Mutations in a minibinder against a VRR-NUC domain-containing protein

Target, a VRR-NUC domain-containing protein: MIRQYLAVRGIESVHVPNGAVLAGDSKARGQQMNTLKGQGLKLGFPDLIAFAPKGQIGFIEVKSESGRVSDDQKACHEWLIVLGHKVSVCRSIEDVAETLEAWGWA

Starting binder: SSLLEQAALLMFVAQLEAMFMLAREKGDVKKMRDAVDILRDELDDYEREHPGAEELVAEQRRKLERLERMLEEAEEEAAA

Predicted complex (target, then binder):
């Protein structure tokens, strides 16, 4: 639903962690990332990365109506925002529309 | 490079940035350094493998430089 809506709006999206690591030595880099995660670092990274024209990206945490944002997700989202990334929690198509407006992608 | 390849780089960078910050919260300087080293290697490889991506890579290197300064501070404090 949400990815379909984004596609209708001309916004491509990719699920994290779908293995979209790049060609070349990207397999080795994925192994390095997994090693960091295996050292006990819990990362509440958003489910979805969305791409708009001109190289713009945003992160969307997809939740059901009753879904709770975990403490790990909140901590990760807060750091991503401090780092200058666009991050939003969306529970509906309406939330996505509001998010795109807030990001200036509408 | 393709939009998907660019998105994968940006996603990878964002993941390492977040892991760095969470490691910093825990005072885990080794993990902070590992994240920086991995990110540096990825940007070097990406630039070599994707001619014409210099502006994208430069933008990500500025993010790396910020993390390197934070790492330097953490390393100095650990040595004190």
């Amino acid at each position: 639903m949400i990815r379909q809506y984004l596609a209708v709006r001309g916004i491509e999206s990719v699920h994290v962690p779908n293995g979209a690591v790049l060609a070349g030595d990207s397999k080795a880099r994925g192994q390095q990332m997994n090693t960091l995660k295996g050292q006990g670092l819990k990362l509440g990274f958003p489910d979805l990365i969305a791409f708009a024209p001109k190289g713009q990206i945003g992160f969307i945490e997809v939740k059901s109506e009753s879904g709770r944002v975990s403490d790990d997700q909140k901590a990760c989202h807060e750091w991503l925002i401090v780092l200058g990334h666009k991050v939003s929690v969306c529970r509906s198509i309406e939330d996505v529309a509001e998010t795109l407006e807030a990001w200036g992608w509408a | 490079s393709s939009l998907l390849e660019q998105a994968a780089l940006l996603m990878f960078v964002a993941q390492l940035e977040a892991m760095f910050m969470l490691a910093r919260e825990k005072g885990d300087v080794k993990k902070m350094r590992d994240a920086v080293d991995i990110l540096r290697d990825e940007l070097d490889d990406y630039e070599r493998e994707h001619p014409g991506a210099e502006e994208l890579v430069a933008e990500q290197r500025r993010k790396l430089e910020r993390l390197e300064r934070m790492l330097e501070e953490a390393e100095e404090e650990a040595a004190a």

All structures and binding outcomes here are computed predictions, not measurements.

Q: Determine whether predicted binding rises after L22A, in the binder's first helix.

A: No, it falls sharply. Binder L22 rests against target L43 and W79, and with alanine the binder has no reliable placement on the target. This hydrophobic patch probably needs a side chain that reaches farther than a methyl group. The starting design remains the current lead.

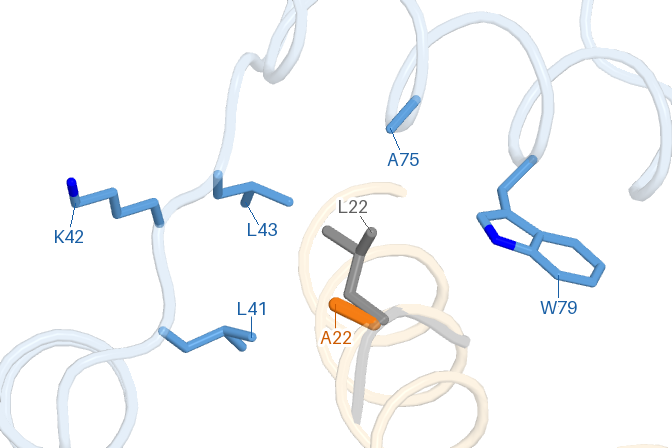
L22A overlaid on the earlier pose near target L43 and W79, with the old side chain gray, the new one orange and target residues blue. Here and below, any dashes link polar atoms that lie close in one sampled model; the text goes by what most predictions agree on, which may be fewer bonds.

Q: Would you expect M19Q, in helix 1, to damage the interface?

A: Yes, predicted binding suffers badly. Binder M19 lies among target M33, L36, K37, L41 and L43, and the variant yields no convincing complex. Glutamine is close to methionine in size, so the likely problem is a polar amide in a largely oily pocket.

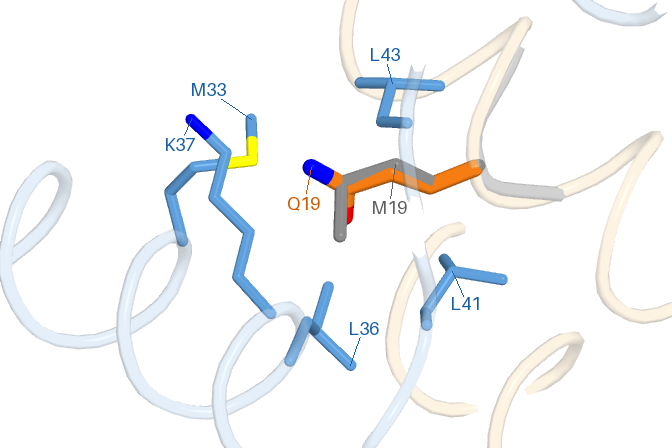
M19Q overlaid on the earlier pose, among target M33, L36, K37, L41 and L43.

Q: True or false: with E17S in helix 1, the binder is predicted to bind less well than the current lead.

A: True, much less well. Binder E17 lies against target L83 and hydrogen bonds to target H85. Serine is presumably too short to span that distance, and the variant's position on the target becomes uncertain.

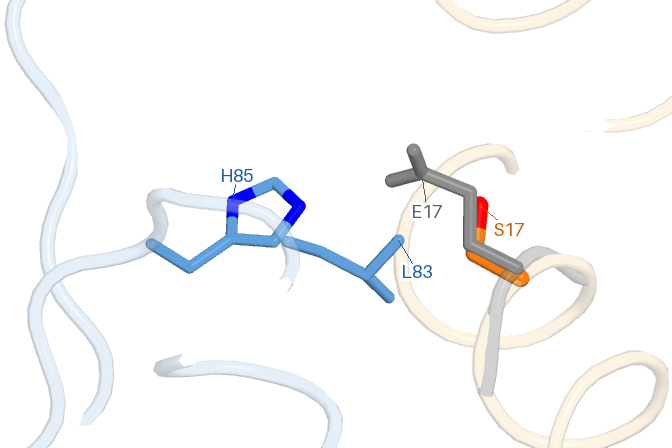
E17S overlaid on the earlier pose, beside target L83 and H85.

Q: What is the predicted binding outcome of M19E in helix 1 together with E49K in helix 2?

A: A large reduction, with no dependable bound arrangement. E49K replaces a negative charge near target D25, which in principle relieves repulsion, while M19E brings a charge to the pocket lined by target M33, L36, L41 and L43. Burying a carboxylate is the more plausible cost, given M19Q, but this variant does not separate the two mutations.

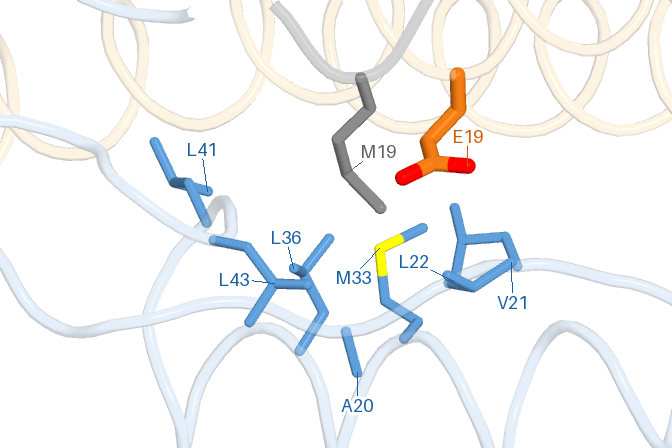
M19E with target M33, L36, L41 and L43.

Q: Is K63R, in helix 3, tolerated without loss of predicted affinity?

A: No, the predicted loss is large. Binder K63 only grazes target H85, and arginine keeps its positive charge, yet the variant cannot be placed with confidence. The contacts do not explain this result.

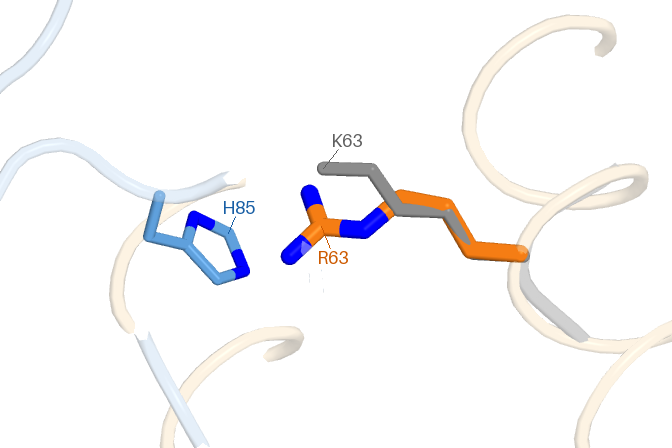
K63R overlaid on the earlier pose, near target H85.

Q: Determine whether modelled binding rises after M11A, in helix 1.

A: Yes, it rises. Binder M11 presses against target V16 and I49, whereas alanine only brushes target F45 and I49. Elsewhere, binder Q15 gains a hydrogen bond to target K37, and binder E49 no longer sits close to the like charge of target D25. A smaller side chain may let the helix settle more comfortably. This variant becomes the current lead.

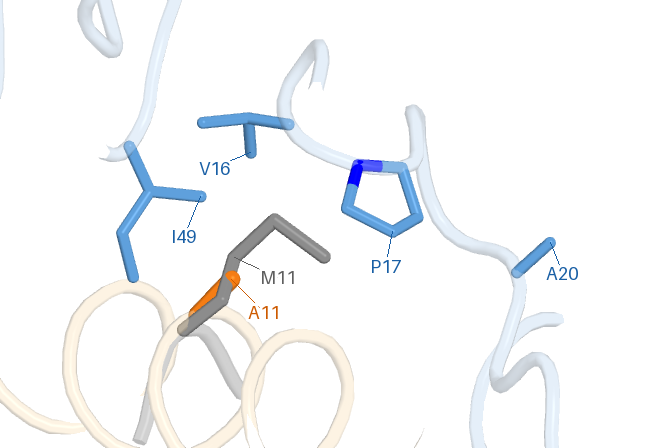
M11A with target V16, P17, A20 and I49.

Q: Would you expect E42M, in helix 2, to harm the interface?

A: No, predicted binding holds. Binder E42 lies along target R29, while methionine meets target L22 and M33. Binder L4 and A8 gain contact with target V21, but binder Q15 and L16 lose target M33, and the hydrogen bond to target K37 disappears. The gains and losses seem to cancel, and the mutation is not kept.

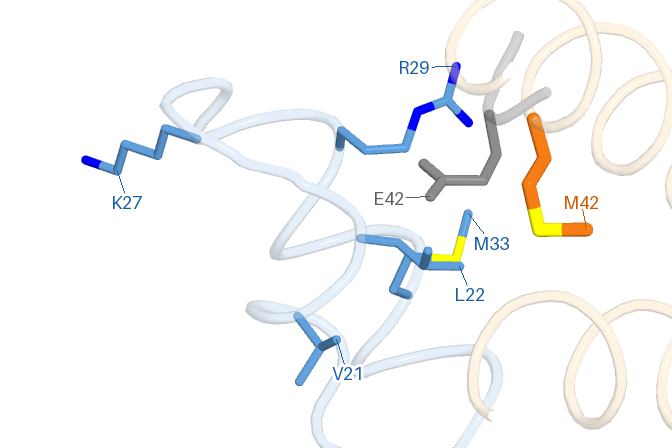
E42M with target L22, R29 and M33.

Q: True or false: with A11M and M19L, both in helix 1, predicted binding drops below that of the current lead.

A: False; it is about the same. The restored binder M11 contacts target V16 and L22, and binder L19 keeps methionine's partners, target M33, L36, K37, L41 and L43. Leucine appears to suit this nonpolar pocket and may even offset the return of the bulkier residue at position 11. The current lead is unchanged.

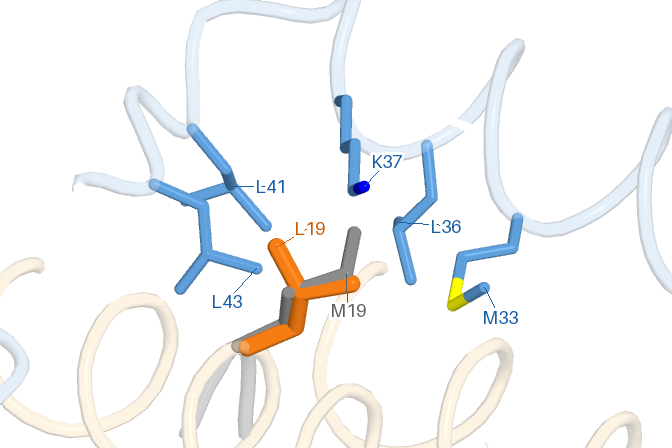
M19L among target M33, L36, K37, L41 and L43.

Q: What does Q15I, in helix 1, do to computed binding?

A: It reduces it. Binder Q15 hydrogen bonds to target K37 and to the backbone of target P17, and also lies against target M33 and F45. Isoleucine keeps the nonpolar contacts, but its side chain cannot form either bond. The binder shifts, and its L16 and M19 lose target M33. The amide probably helps hold the helix in position, and Q15 stays.

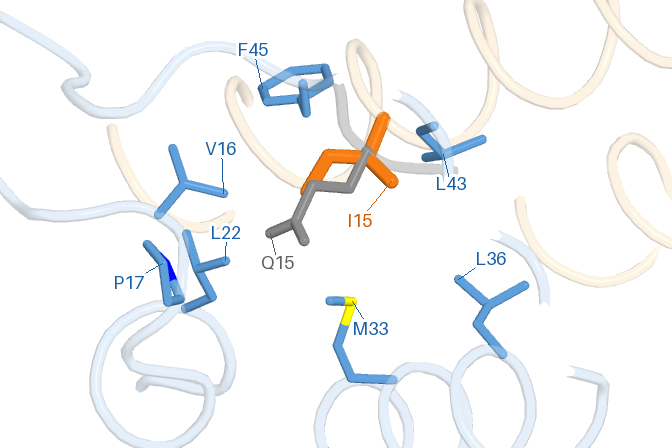
Q15I with target P17, M33 and F45.

Q: Is M21G, in helix 1, tolerated without loss of modelled affinity?

A: No, modelled affinity drops steeply. Binder M21 covers target W79 and L83, while glycine scarcely reaches W79, and the neighboring binder L22 loses its contact with that ring too. The cost likely combines lost hydrophobic packing with glycine's tendency to loosen a helix.

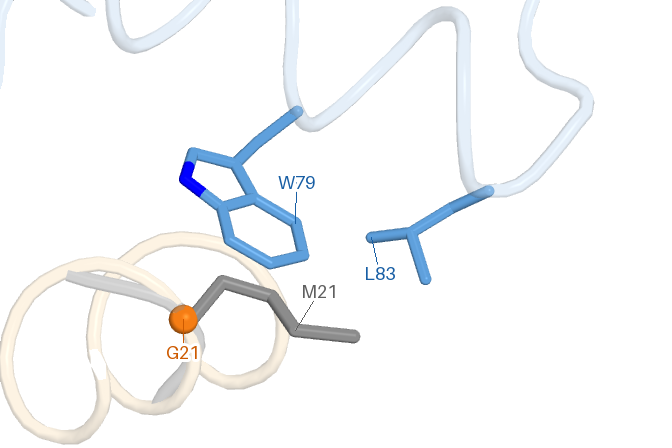
M21G beside target W79 and L83.

Q: Determine whether predicted binding rises after L4R and L22I, both in helix 1.

A: Yes, it rises. Binder L4 only skims target V14 and L22, whereas arginine forms a salt bridge with target E12 and leans on target F51. At binder position 22, leucine's packing against target W79 gives way to light contact with target C76 and W79. The gain comes despite losses elsewhere, including the bond from binder Q15 to target K37 and the salt bridge from binder D45 to target R29. The new charge pair is a plausible contributor, but neither mutation is tested alone. Both enter the current lead.

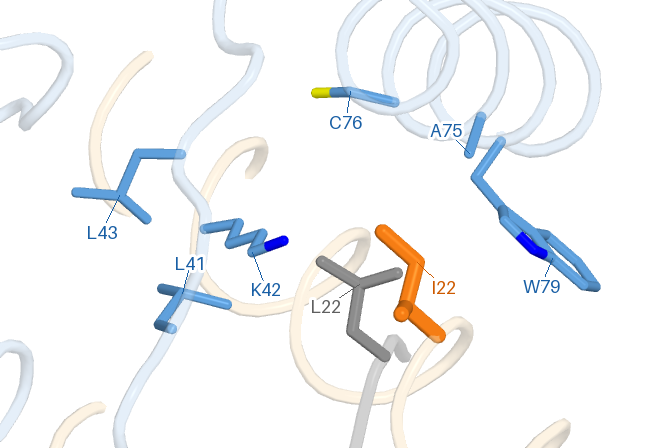
L22I with target L43, C76 and W79.

Q: Would you expect A8L, in helix 1, to damage the interface?

A: No, it is predicted to benefit binding. Binder A8 has only a glancing contact with target V21. Leucine extends toward target V14, V21, L22, A23 and I49, touching each lightly. Together these contacts may shield more nonpolar surface from water. A8L is carried forward in the current lead.

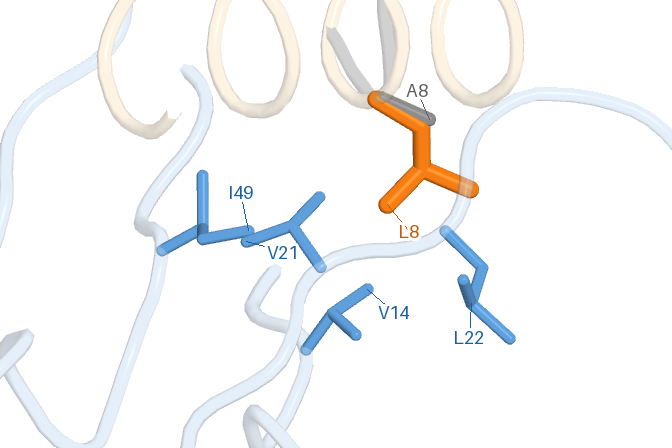
A8L with target V14, V21, L22 and I49.

Q: True or false: with L10K and A11D in helix 1, the binder is expected to bind less well than the current lead.

A: True, by a wide margin, and no reliable complex emerges. In the current lead, binder L10 sits against target I57, and binder A11 now nestles against target V21, I49 and F59. Both mutations put charges on this hydrophobic surface, where shedding their water is probably costly. Either or both could be responsible.

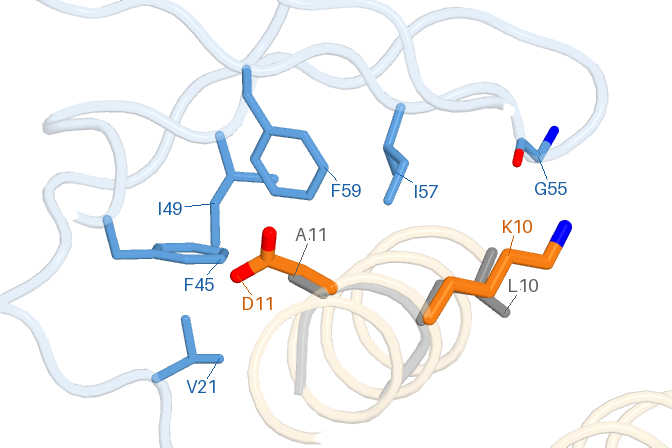
L10K and A11D overlaid on the earlier pose, near target V21, I49, I57 and F59.

Q: What is the predicted binding outcome of E17G, in helix 1?

A: A large reduction. Binder E17 rests on target L83, which glycine hardly reaches. New contacts from binder I22 to target L41 and from binder K31 to target L36 do not make up for it. Taken with E17S, this suggests that the position needs a longer side chain that also favors a helix.

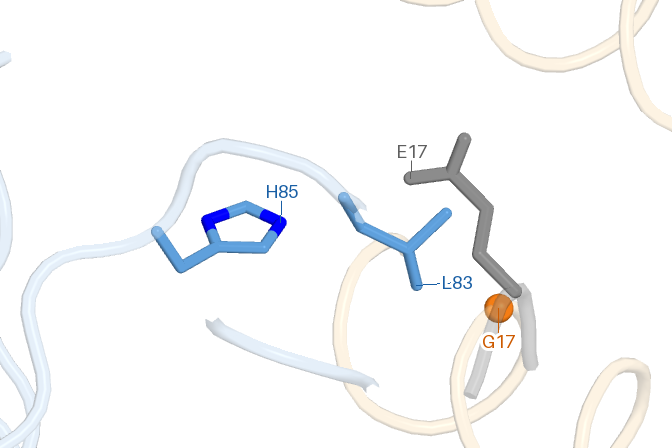
E17G beside target L83 and H85.

Q: Are E42L in helix 2 and R66K in helix 3 tolerated together without loss of predicted affinity?

A: No, predicted affinity falls. In this lead, binder E42 contacts target A23 and forms a salt bridge with target R29; leucine trades these for target L22. Binder R66 has a marginal contact with target L83 that lysine does not sustain. Binder F12 and Q15 also give up target A23 and A20, respectively, and engage target L36. Losing the salt bridge may matter, since the neutral E42M arises in a lead that lacks it, but a role for R66K cannot be excluded.

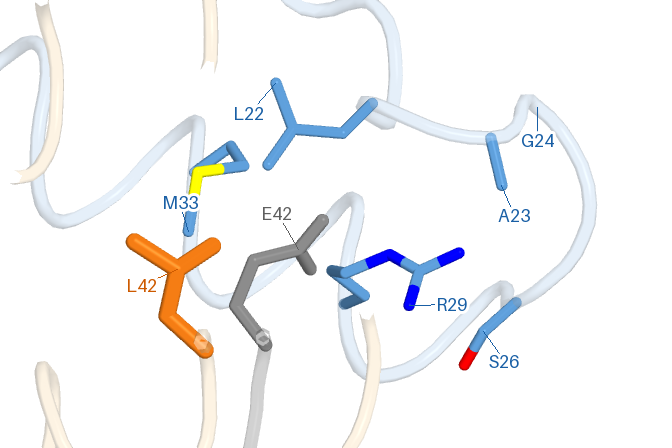
E42L with target L22, A23 and R29.

Q: Determine whether computed binding rises after L16M, in helix 1.

A: No, it stays flat. Binder L16 lies against target M33, while methionine makes only faint contact with target L36. The exact fit here seems to matter little, at least between two similar hydrophobic residues. The current lead keeps L16.

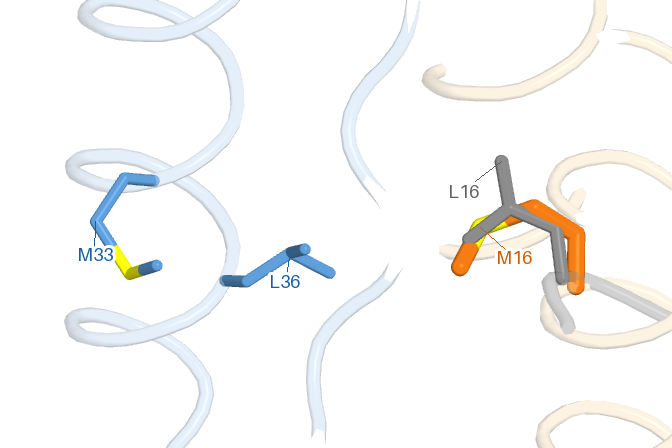
L16M beside target M33 and L36.

Q: Would you expect K31A, in helix 2, to weaken the interface?

A: No, binding is predicted to hold. In the current lead, binder K31 only brushes target Q39 and L41, and alanine is similarly loose against target L36. Binder Q15 and I22 pick up target M33 and L41, respectively. The lysine appears dispensable, but the mutation brings no clear gain and is not kept.

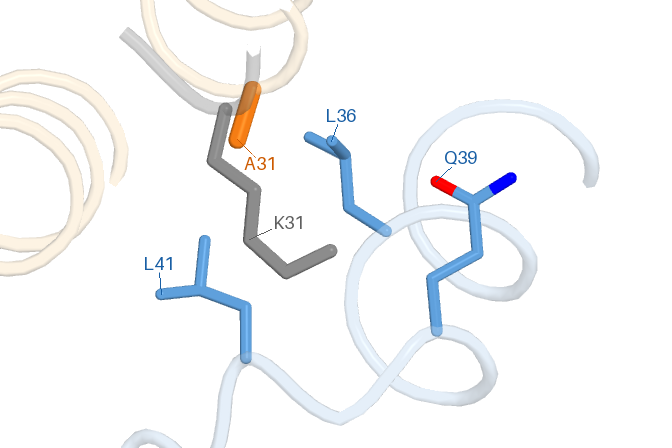
K31A with target L36, Q39 and L41.

Q: True or false: with A18G in helix 1, modelled binding falls short of the current lead.

A: True, far short. The methyl group of binder A18 fits against target L80, whereas glycine only grazes target L43 and L83. Contacts change along the helix: binder L8, A14 and Q15 gain partners, but binder R4 loses target F51 and binder A11 loses target V21 and F59. A small cavity and a more flexible backbone could both disturb how the helix sits.

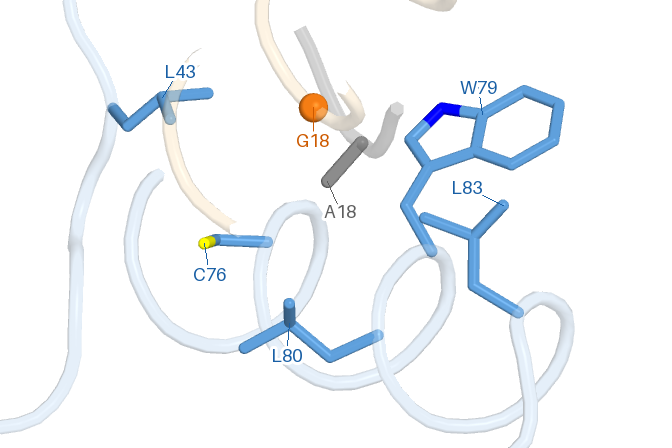
A18G with target L43, L80 and L83.

Q: What is the predicted binding outcome of A7M with M21F, both in helix 1?

A: A large reduction. Binder M7 keeps alanine's contact with target F51 and adds target E12, while binder F21 keeps target W79 and adds target L83. However, binder R4 loses target F51, and binder F12 and E42 both lose target A23. The added bulk may gain local contact at the expense of the wider fit, though the blame cannot be assigned to either mutation alone.

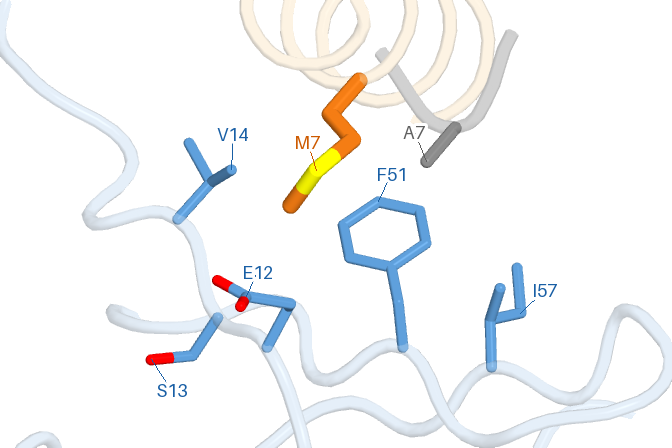
A7M with target E12, V14, F51 and I57.

The best design overall carries L4R, A8L, M11A and L22I. Its interface is modelled with confidence, and it is predicted to bind far better than the starting binder.

Its sequence is: SSLREQALLLAFVAQLEAMFMIAREKGDVKKMRDAVDILRDELDDYEREHPGAEELVAEQRRKLERLERMLEEAEEEAAA

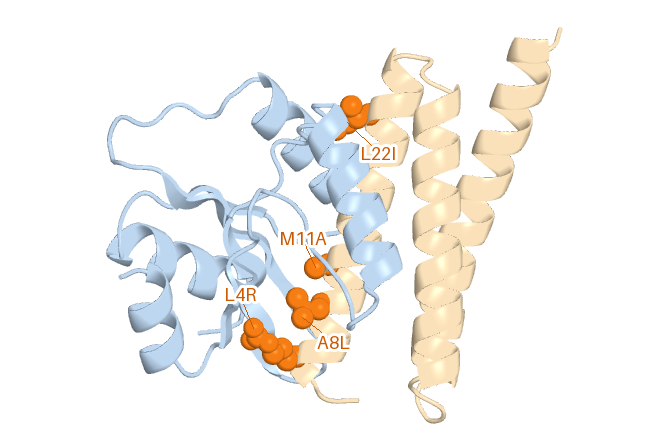
The whole final complex, with the target pale blue, the binder pale orange and the side chains that differ from the start as orange spheres.

The predictions favor a binder whose first helix lays closely fitted, mostly nonpolar side chains along the target. Size matters position by position. Alanine suits binder position 11, against target V21, I49 and F59, and position 18, against target L80, while leucine does better than alanine at position 8. Binder position 19 takes methionine or leucine for the pocket around target L36, L41 and L43. Target W79 is well served by methionine at binder position 21 and isoleucine or leucine at 22.

The favored polar residues on the binder are Q15, which in the final model hydrogen bonds to the backbone of target G19 and V21, E17 against target L83, and R4 beside target F51, though R4 is only tested along with I22. From helix 2, binder E42 and D45 form salt bridges with target R29. Binder positions 16 and 31 tolerate the changes tried.

The predictions argue against glycine at binder positions 17, 18 and 21, serine at 17, alanine at 22, isoleucine at 15 and polar residues at 19. They also disfavor charging positions 10 and 11 together, enlarging 7 and 21 together, pairing E42L with R66K and, for no evident structural reason, K63R.